# Tutorial: Fitting a Nanobody to a Charged, Helical Surface on an ABM Domain

The target was an ABM domain-containing protein from Corynebacterium, possibly one domain of a longer chain. The site addressed here is helical and chemically mixed. Lys13, Arg19, Lys24 and Arg72 are positively charged, Asp16, Asp23 and Glu27 are negatively charged, and among them lie the aromatic rings of Tyr14, Tyr20 and Phe25, small threonines, and Leu80. A binder must cover the greasy patches without stranding a charge or placing it beside its like.

Target: MHIVNIRFKPKAKYVDTFRYTVDKFTESTRAEEGCLYFDWFRNTDYPGEYLVIGVWTDEGAKEHIKSEHYTRAQETLPPLLQQTPMIIQSEFSKKKGWERFSEFTVY

The binder was a nanobody, which meets its target through three loops, CDR1 to CDR3. Residues are numbered sequentially along each chain, not by an antibody scheme.

Starting nanobody: EVQLVESGGGLVQAGGFLRLSCELRGSKLSDYTMAWFRQAPGKEREFVAGMYTSAYSEEFVKGRFTISRDNAKSTVYLQMSSLKPEDTAIYFCARDKGYGPIFDLENYAYWGRGTQVTVSS

Modelled complex:
Amino acid sequence: MHIVNIRFKPKAKYVDTFRYTVDKFTESTRAEEGCLYFDWFRNTDYPGEYLVIGVWTDEGAKEHIKSEHYTRAQETLPPLLQQTPMIIQSEFSKKKGWERFSEFTVY
Amino acid sequence: EVQLVESGGGLVQAGGFLRLSCELRGSKLSDYTMAWFRQAPGKEREFVAGMYTSAYSEEFVKGRFTISRDNAKSTVYLQMSSLKPEDTAIYFCARDKGYGPIFDLENYAYWGRGTQVTVSS
Repeated sequence: MHIVNIRFKPKAKYVDTFRYTVDKFTESTRAEEGCLYFDWFRNTDYPGEYLVIGVWTDEGAKEHIKSEHYTRAQETLPPLLQQTPMIIQSEFSKKKGWERFSEFTVY
Repeated sequence: EVQLVESGGGLVQAGGFLRLSCELRGSKLSDYTMAWFRQAPGKEREFVAGMYTSAYSEEFVKGRFTISRDNAKSTVYLQMSSLKPEDTAIYFCARDKGYGPIFDLENYAYWGRGTQVTVSS
């Protein structure tokens, strides 16, 4: 499996609407056969920053970067951003995805 | 051909209600971001509300106007409540070009002819 963590800093005028701007890209990505997880988070300490976390199968990651919506995002998103996004990505065992963290068990 | 047909405009008293409708023809509604803009006399066309799956409305209409869609009817709606005289404008339905800021007029490729909303005091 592949995990991708990308930090986006939209220009000030686009910050508050950014989640809606990427809504079609998000829904198209979630609809991919090999997309296991794709969701946005806003930095509570720095609300001008968004984080996206994506998880794909190995084949799904290859198909994602070939997709029409990925190509469109490469064209449309950079002009809206303060800087090139920062990325941390990794490959990991298919046996591990999201699991309950038992040290913080909720009853 | 892609066509947008607005309806539901009219004259209403302040505090009143209207529901605007926009039928999208020649395209599959579920594929597109749809928006309502408005233009008052002597003013620039301004974004009111838009959605792909999640609805967003501008602050000046927040809590009063709600965008929604019915994909089976190929129709997007603007439910307007607590209408004020300053809401008087021609209201336009628009379909996006693809991917871009939801509020930017330049993101929208196809436009309806508009429907007049007049709010009397």

In the starting model, CDR2 of the binder lay over target residues Thr17, Tyr20, Asp23, Lys24 and Glu27. CDR3 reached Lys24 through Asp96 and Tyr99, and Tyr14, Thr17, Tyr20 and Leu80 through Pro101, Ile102 and Phe103. Structures and outcomes alike were computed from models and interface scores; nothing was measured in the laboratory. Each variant was compared with the running best, which changed only when a variant was predicted to improve on it.

## The CDR1 edge and the patch around Thr17, Tyr20 and Thr21

The first variant carried Tyr32→Trp, in CDR1. Computed scoring against the target placed it level with the running best, which stayed as it was. Binder Tyr32 had only grazed target Lys24, and Trp32 did the same. A larger aromatic ring probably has little to offer where the side chain hardly meets the target.

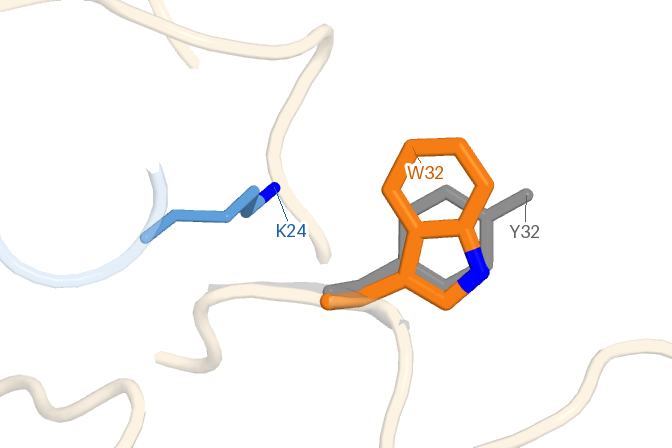
Tyr32→Trp in CDR1, with the old side chain in gray, the new one in orange and target residue Lys24 in blue. Here and below, any dashes link polar atoms that lie close in one sampled model; the text counts only contacts that most of the models share.

The next variant carried Tyr56→Glu, in CDR2. It would seem from the prediction that this mutation left affinity for the target much lower, so Tyr56 was kept. Tyr56 had rested against target Thr17 and Tyr20. The model of the Glu56 variant was too uncertain for its contacts to be read, but replacing an aromatic ring with a charged chain likely sacrificed the packing against Tyr20.

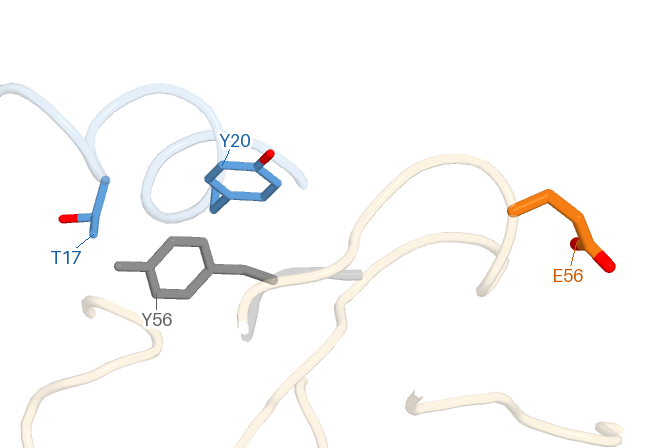
Tyr56→Glu, laid onto the earlier design's pose, with target residues Thr17 and Tyr20.

Next came Gly100→Gln, in CDR3. Looking at this mutation, the predicted binding verdict was unfavorable, and Gly100 stayed. The glycine had made slight contact with target Thr21. Gln100 touched Thr21 and Thr76, both only lightly. The likely problem is size: a longer polar chain took up room here without earning a firm contact.

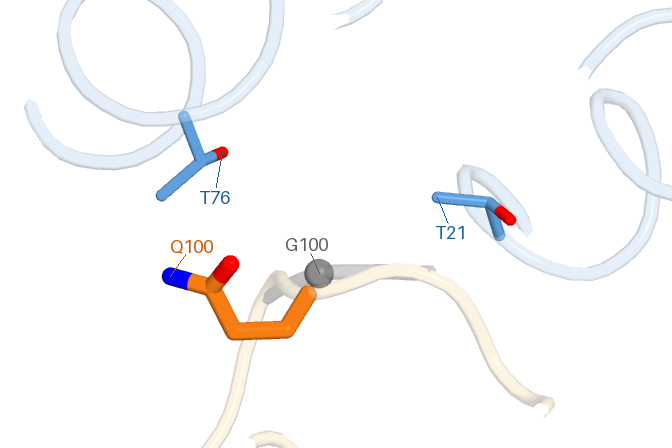
Gly100→Gln in CDR3, with target residues Thr21 and Thr76.

## The CDR2 and CDR3 surfaces around Asp23 and Lys24

The fourth variant carried Tyr52→Asp, in CDR2. Incorporating it was predicted to reduce affinity severely, and the running best was unchanged. Tyr52 had covered target Asp23, Lys24 and Glu27. No trustworthy arrangement emerged for Asp52, so its new contacts are unknown. Loss of the broad aromatic surface is a plausible cause.

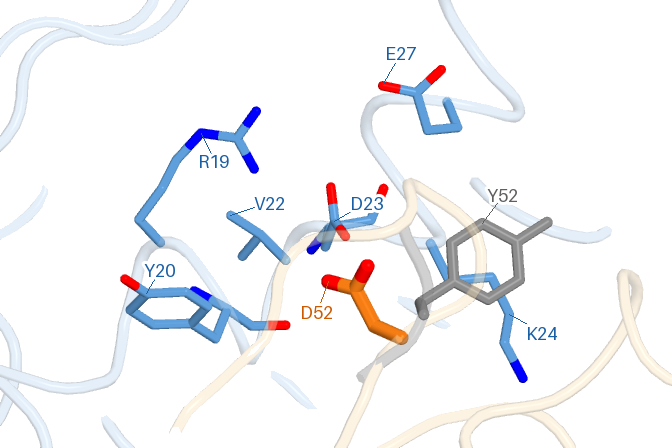
Tyr52→Asp, laid onto the earlier design's pose, with target residues including Asp23, Lys24 and Glu27.

One position along, the mutation was Thr53→Tyr: by prediction, a better binder. It became the running best. Thr53 had bonded to target Asp23 through both its backbone and its side chain, and had leaned on Glu27. Tyr53 kept the backbone hydrogen bond and the Glu27 contact but lost the side-chain bond. The larger surface of tyrosine may have more than repaid that loss.

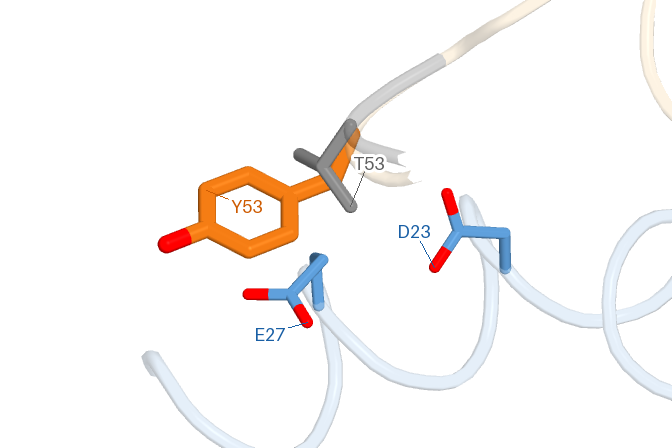
Thr53→Tyr in CDR2, with target residues Asp23 and Glu27.

The sixth variant added Tyr99→Val, in CDR3, to the new running best. Should the binder carry this mutation, its affinity for the target was expected to fall, so Tyr99 remained. Tyr99 had spread across target Lys24, Phe25, His69, Arg72 and Thr76, whereas Val99 met only Thr76. Elsewhere, the salt bridge between binder Asp96 and target Lys24 disappeared. Valine is probably too small, and lacks the ring, to cover this broad patch.

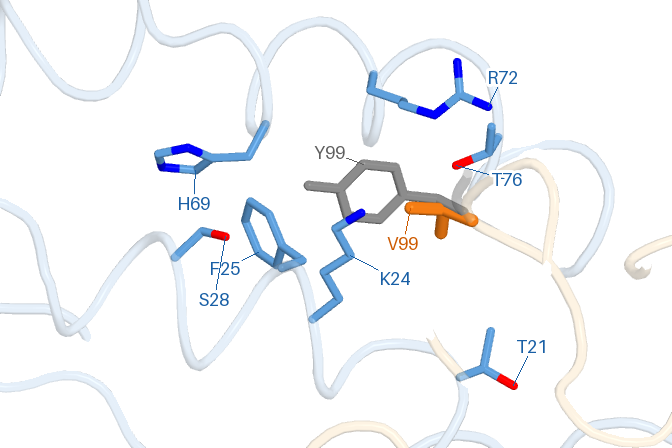
Tyr99→Val in CDR3, with target residues including Lys24, Phe25, His69, Arg72 and Thr76.

The seventh variant carried Ser54→Asn, back in CDR2. Computed scoring placed it above the running best, and it was carried forward alongside Tyr53. Ser54 had packed against target Tyr20 and formed a backbone hydrogen bond to Asp23. Asn54 kept both, packed on Asp23 as well, and added a side-chain hydrogen bond to it. Binder Ile102 also gained contact with Thr17. A longer polar side chain likely suits the charged Asp23 better than the short serine.

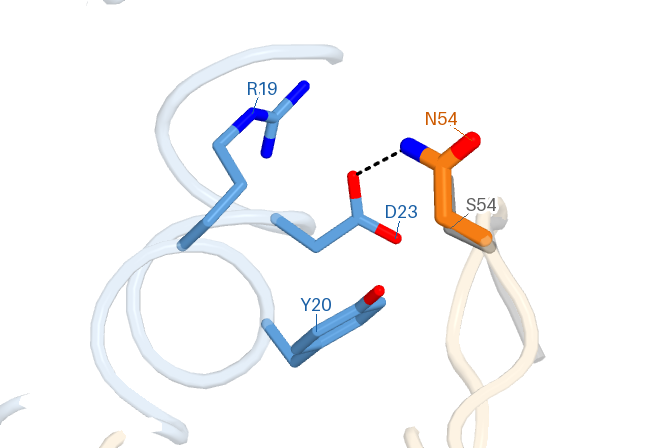
Ser54→Asn in CDR2, with target residues Arg19, Tyr20 and Asp23.

## The CDR3 tip near Lys13, Tyr14 and Tyr20

The eighth variant carried Phe103→Leu. It would seem from the prediction that this mutation left affinity higher, and the running best now held Tyr53, Asn54 and Leu103. Phe103 had packed on target Tyr14 and Thr17; Leu103 sat against Lys13 instead. Neighboring binder Asp104 gained a salt bridge with Lys13, plus a hydrogen bond and packing with Tyr14. In exchange, the Asp96 salt bridge with Lys24 and the contact between Tyr99 and Phe25 were lost. The new pairing of opposite charges at Lys13 may account for the gain.

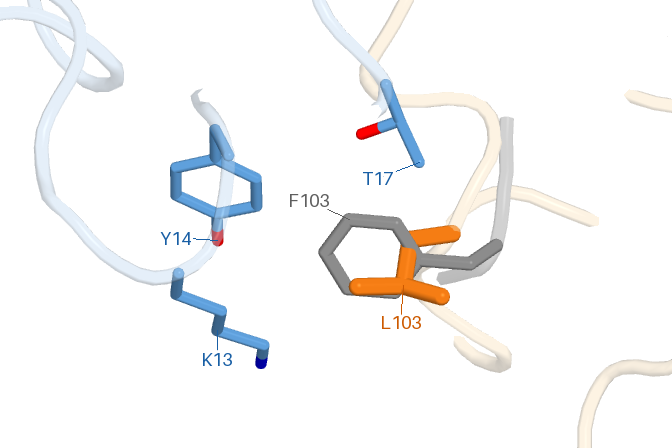
Phe103→Leu in CDR3, with target residues Lys13, Tyr14 and Thr17.

Position 100 was then revisited with Gly100→Tyr. Looking at this mutation, the predicted verdict was unfavorable, and glycine stayed. Where Gly100 had grazed target Thr21, Tyr100 packed on Thr76, a real contact. Meanwhile, binder Leu103 moved off Lys13 and onto Thr17. The bulk of the ring probably cost more than its one new contact returned.

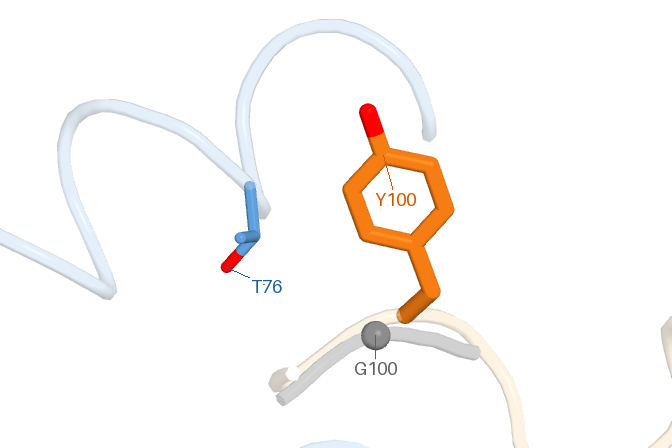
Gly100→Tyr in CDR3, with target residue Thr76.

The next variant carried Pro101→Ala. Incorporating it was not expected to alter affinity, and Pro101 was retained. Proline and alanine both packed on target Tyr14 and Leu80, while Leu103 picked up Thr17. A small nonpolar side chain seems to be enough beside these two residues.

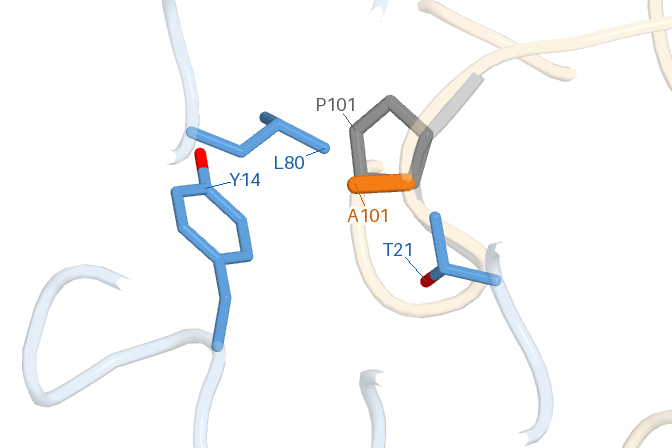
Pro101→Ala in CDR3, with target residues Tyr14, Thr21 and Leu80.

At the next position, the mutation was Ile102→His: by prediction, a far worse binder. The running best kept Ile102, which packed on target Thr17 and Tyr20 and made a backbone hydrogen bond to Thr21. The His102 model was too unsure to show what replaced those contacts. Histidine is more polar than isoleucine, which probably makes it a poorer match for this packed spot.

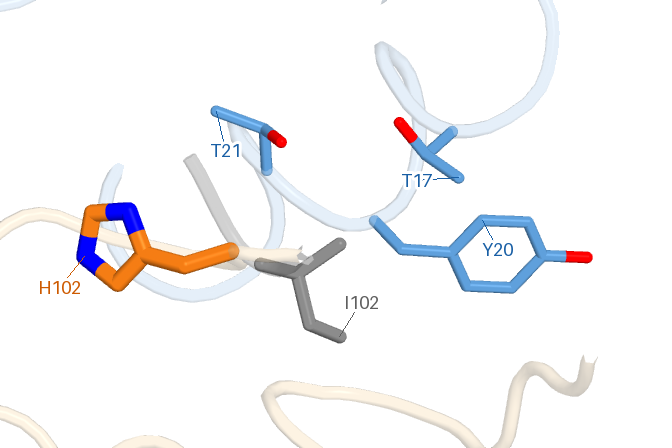
Ile102→His, laid onto the earlier design's pose, with target residues Thr17, Tyr20 and Thr21.

## Tyr52, Tyr99 and the borders of the interface

The twelfth variant carried Tyr52→Gly. Should the binder carry this mutation, its affinity for the target was predicted to fall sharply, so Tyr52 stayed. Its packing on target Asp23, Lys24 and Glu27 shrank to a faint touch on Asp23. At the CDR3 tip, Leu103 swapped Lys13 for Thr17, and Asp104 no longer packed on Tyr14. Glycine has no side chain to cover the surface left open, the likeliest reason for the drop.

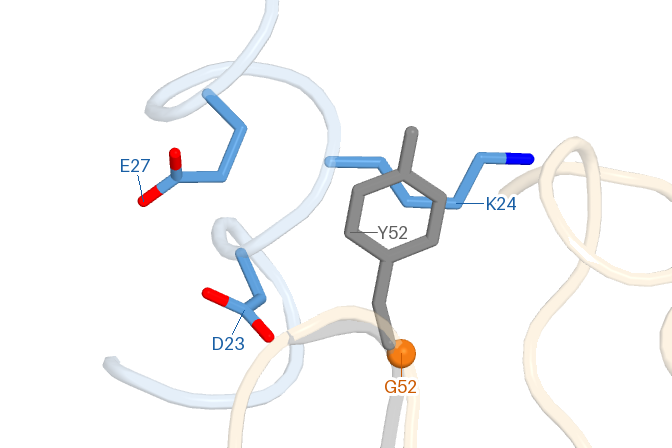
Tyr52→Gly in CDR2, with target residues Asp23, Lys24 and Glu27.

The next variant carried Tyr99→Phe. Computed scoring placed it level with the running best, which did not change. Tyr99 now packed on target Lys24, His69 and Arg72; Phe99 packed on Phe25, Arg72 and Thr76. Leu103 again moved from Lys13 to Thr17, so that shift does not by itself signal a weaker design. The two side chains differ by one hydroxyl group, which suggests that the ring matters more here.

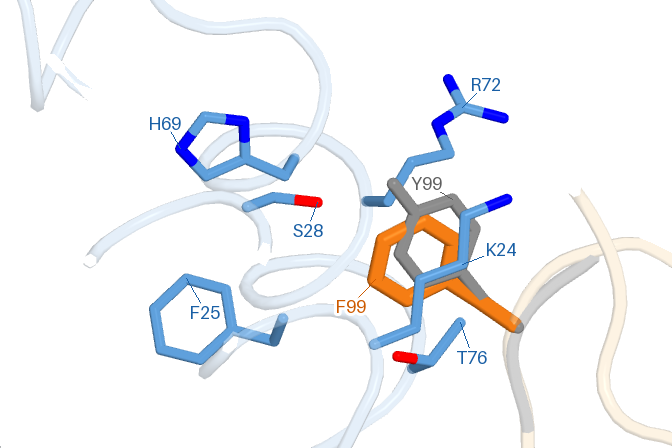
Tyr99→Phe in CDR3, with target residues including Lys24, Phe25, His69, Arg72 and Thr76.

Position 52 was tried once more, with Tyr52→Trp. It would seem from the prediction that this mutation left affinity lower, and tyrosine was retained. Trp52 packed on the same three target residues, Asp23, Lys24 and Glu27, and Leu103 even gained Thr17. The listed contacts therefore do not explain the decline. The larger ring system may simply fit less well.

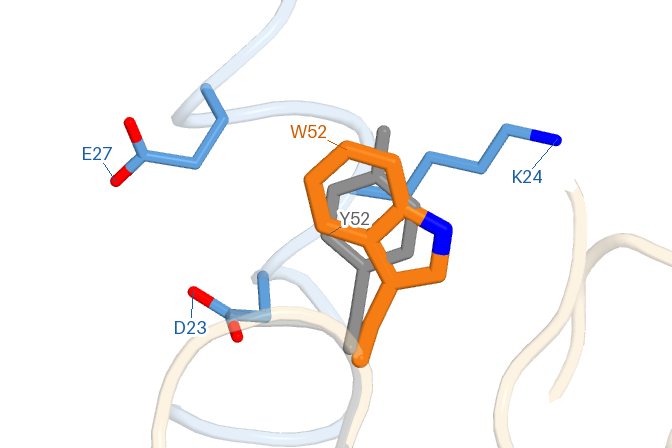
Tyr52→Trp in CDR2, with target residues Asp23, Lys24 and Glu27.

In CDR1, the mutation was Asp31→Tyr. Looking at it, the predicted binding verdict was neutral, and Asp31 stayed. The backbone hydrogen bond from position 31 to target Lys24 survived, and Tyr31 also packed on Lys24. That extra contact may have been offset by the loss of a negative charge near a positive one.

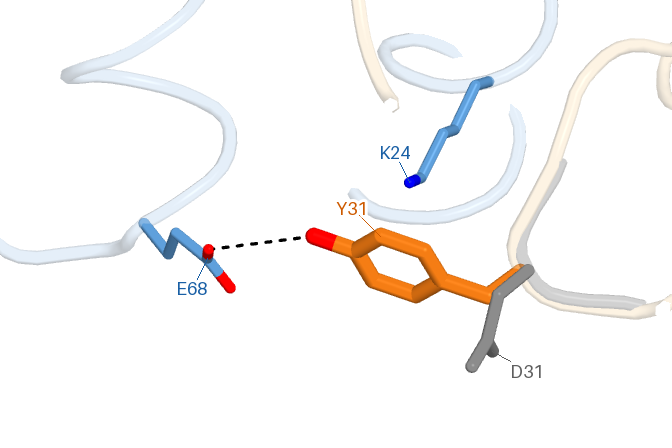
Asp31→Tyr in CDR1, with target residues Lys24 and Glu68.

The next variant carried Gly100→Glu. Incorporating it was predicted to reduce affinity severely, and the running best held. Glu100, like Gly100, only skimmed target Thr21. The surroundings changed more: Ile102 lost its backbone hydrogen bond to Thr21, Leu103 traded Lys13 for Thr17, and Asp104 stopped packing on Tyr14. A bulky, charged side chain with no partner of its own probably disturbed the loop.

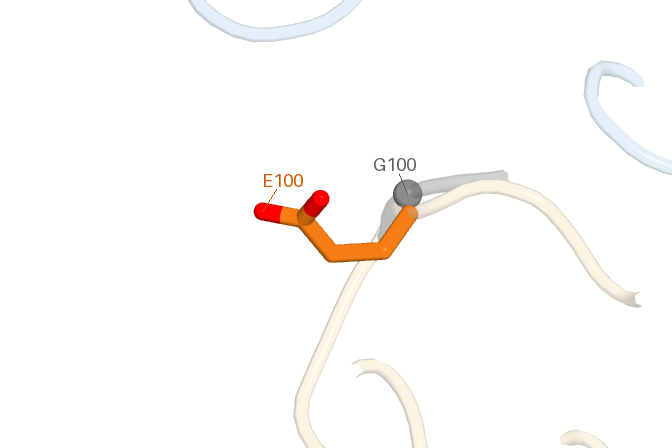
Gly100→Glu in CDR3, where no target residue is close enough to be drawn.

At position 54, the mutation was Asn54→His: by prediction, no change in binding. Asn54 was kept. His54 reproduced every listed contact, packing on target Tyr20 and Asp23 and bonding to Asp23 through both backbone and side chain. Another polar side chain able to hydrogen-bond seems to serve equally well.

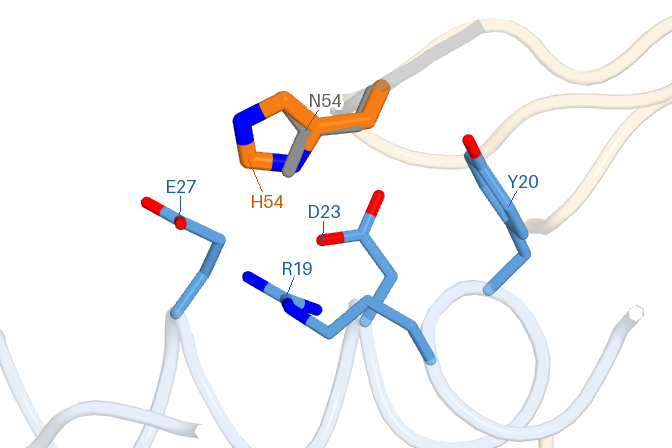
Asn54→His in CDR2, with target residues Arg19, Tyr20, Asp23 and Glu27.

The eighteenth variant carried Gly100→Val. Should the binder carry this mutation, its affinity for the target was predicted to fall steeply, so glycine remained. Val100 merely brushed target Thr21. Leu103 left Lys13 for Thr17, and Asp104 lost its packing on Tyr14. Valine is uncharged and fairly small, so added bulk of any kind appears to be the difficulty here.

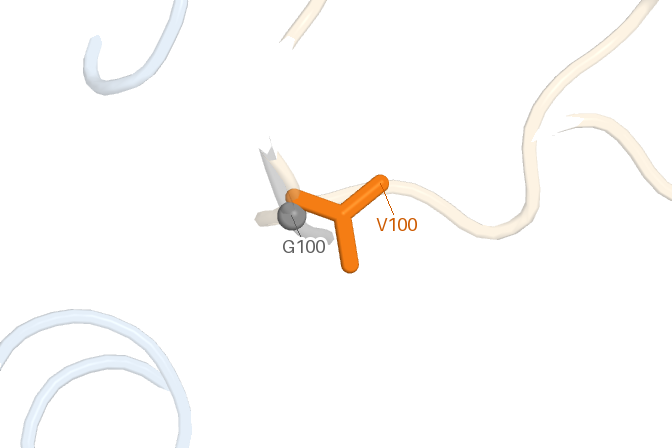
Gly100→Val in CDR3, where no target residue is close enough to be drawn.

The following variant carried Asn54→Arg. Computed scoring placed it level with the running best, and Asn54 stayed. Arg54 still packed on target Tyr20 and Asp23 and kept the backbone hydrogen bond to Asp23, but lost the side-chain bond. It also lay close to Arg19, a like charge. Attraction to Asp23 may have balanced that repulsion.

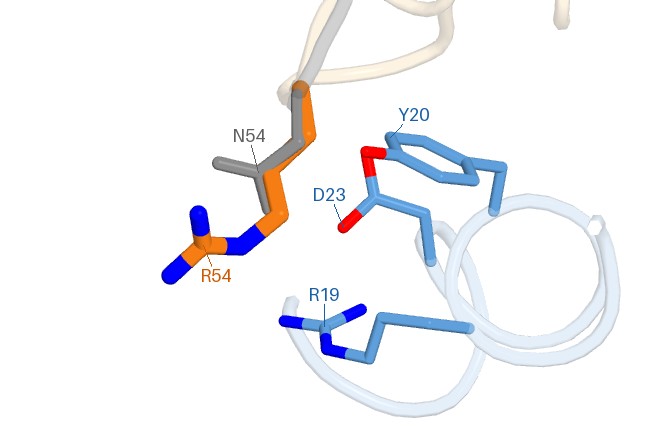
Asn54→Arg in CDR2, with target residues Arg19, Tyr20 and Asp23.

## The final complex and what this target wants

That was the last variant. The overall best design carried Thr53→Tyr, Ser54→Asn and Phe103→Leu, and was predicted to bind far better than the starting nanobody.

Final nanobody: EVQLVESGGGLVQAGGFLRLSCELRGSKLSDYTMAWFRQAPGKEREFVAGMYYNAYSEEFVKGRFTISRDNAKSTVYLQMSSLKPEDTAIYFCARDKGYGPILDLENYAYWGRGTQVTVSS

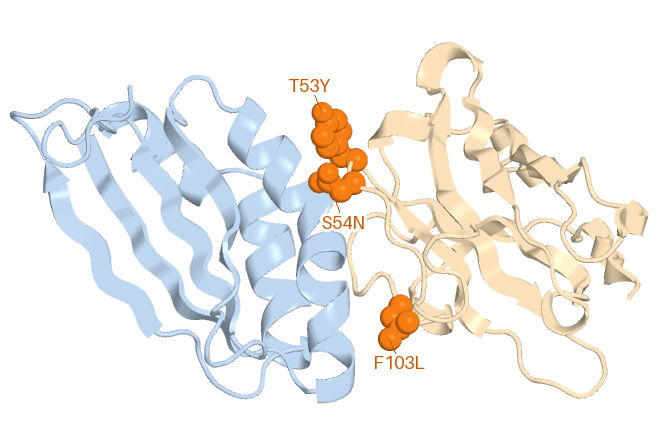
The whole final complex, with the target in pale blue, the binder in pale orange and the side chains that differ from the start as orange spheres.

The predictions favor a binder that covers the Asp23, Lys24 and Glu27 surface with aromatic rings. At position 52, tyrosine was preferred: tryptophan scored lower, and glycine and aspartate much lower. Tyrosine also did better than threonine at 53. At 99, tyrosine and phenylalanine were interchangeable, while valine fell short. Tyr56, beside Thr17 and Tyr20, should stay aromatic as far as one test can show, since only glutamate was tried.

Position 54 calls for a polar side chain that reaches Asp23. Asparagine improved on serine, and histidine and arginine matched asparagine, so the exact group seems flexible.

In CDR3, position 102 appears to want a greasy side chain against Thr17 and Tyr20, though histidine was the only alternative tested. Position 101 accepts either proline or alanine beside Tyr14 and Leu80. Leucine at 103 was favored over phenylalanine, perhaps because Asp104 then paired with Lys13, but one trial cannot separate the two effects.

The clearest thing to avoid is any side chain at position 100. Glutamine, tyrosine, glutamate and valine were all predicted to weaken binding, so glycine should stay. CDR1 offers little leverage: the changes tried at 31 and 32 made no predicted difference. Finally, an added contact is not always a gain, as Tyr100 showed, and an unchanged set of contacts can hide a loss, as Trp52 showed.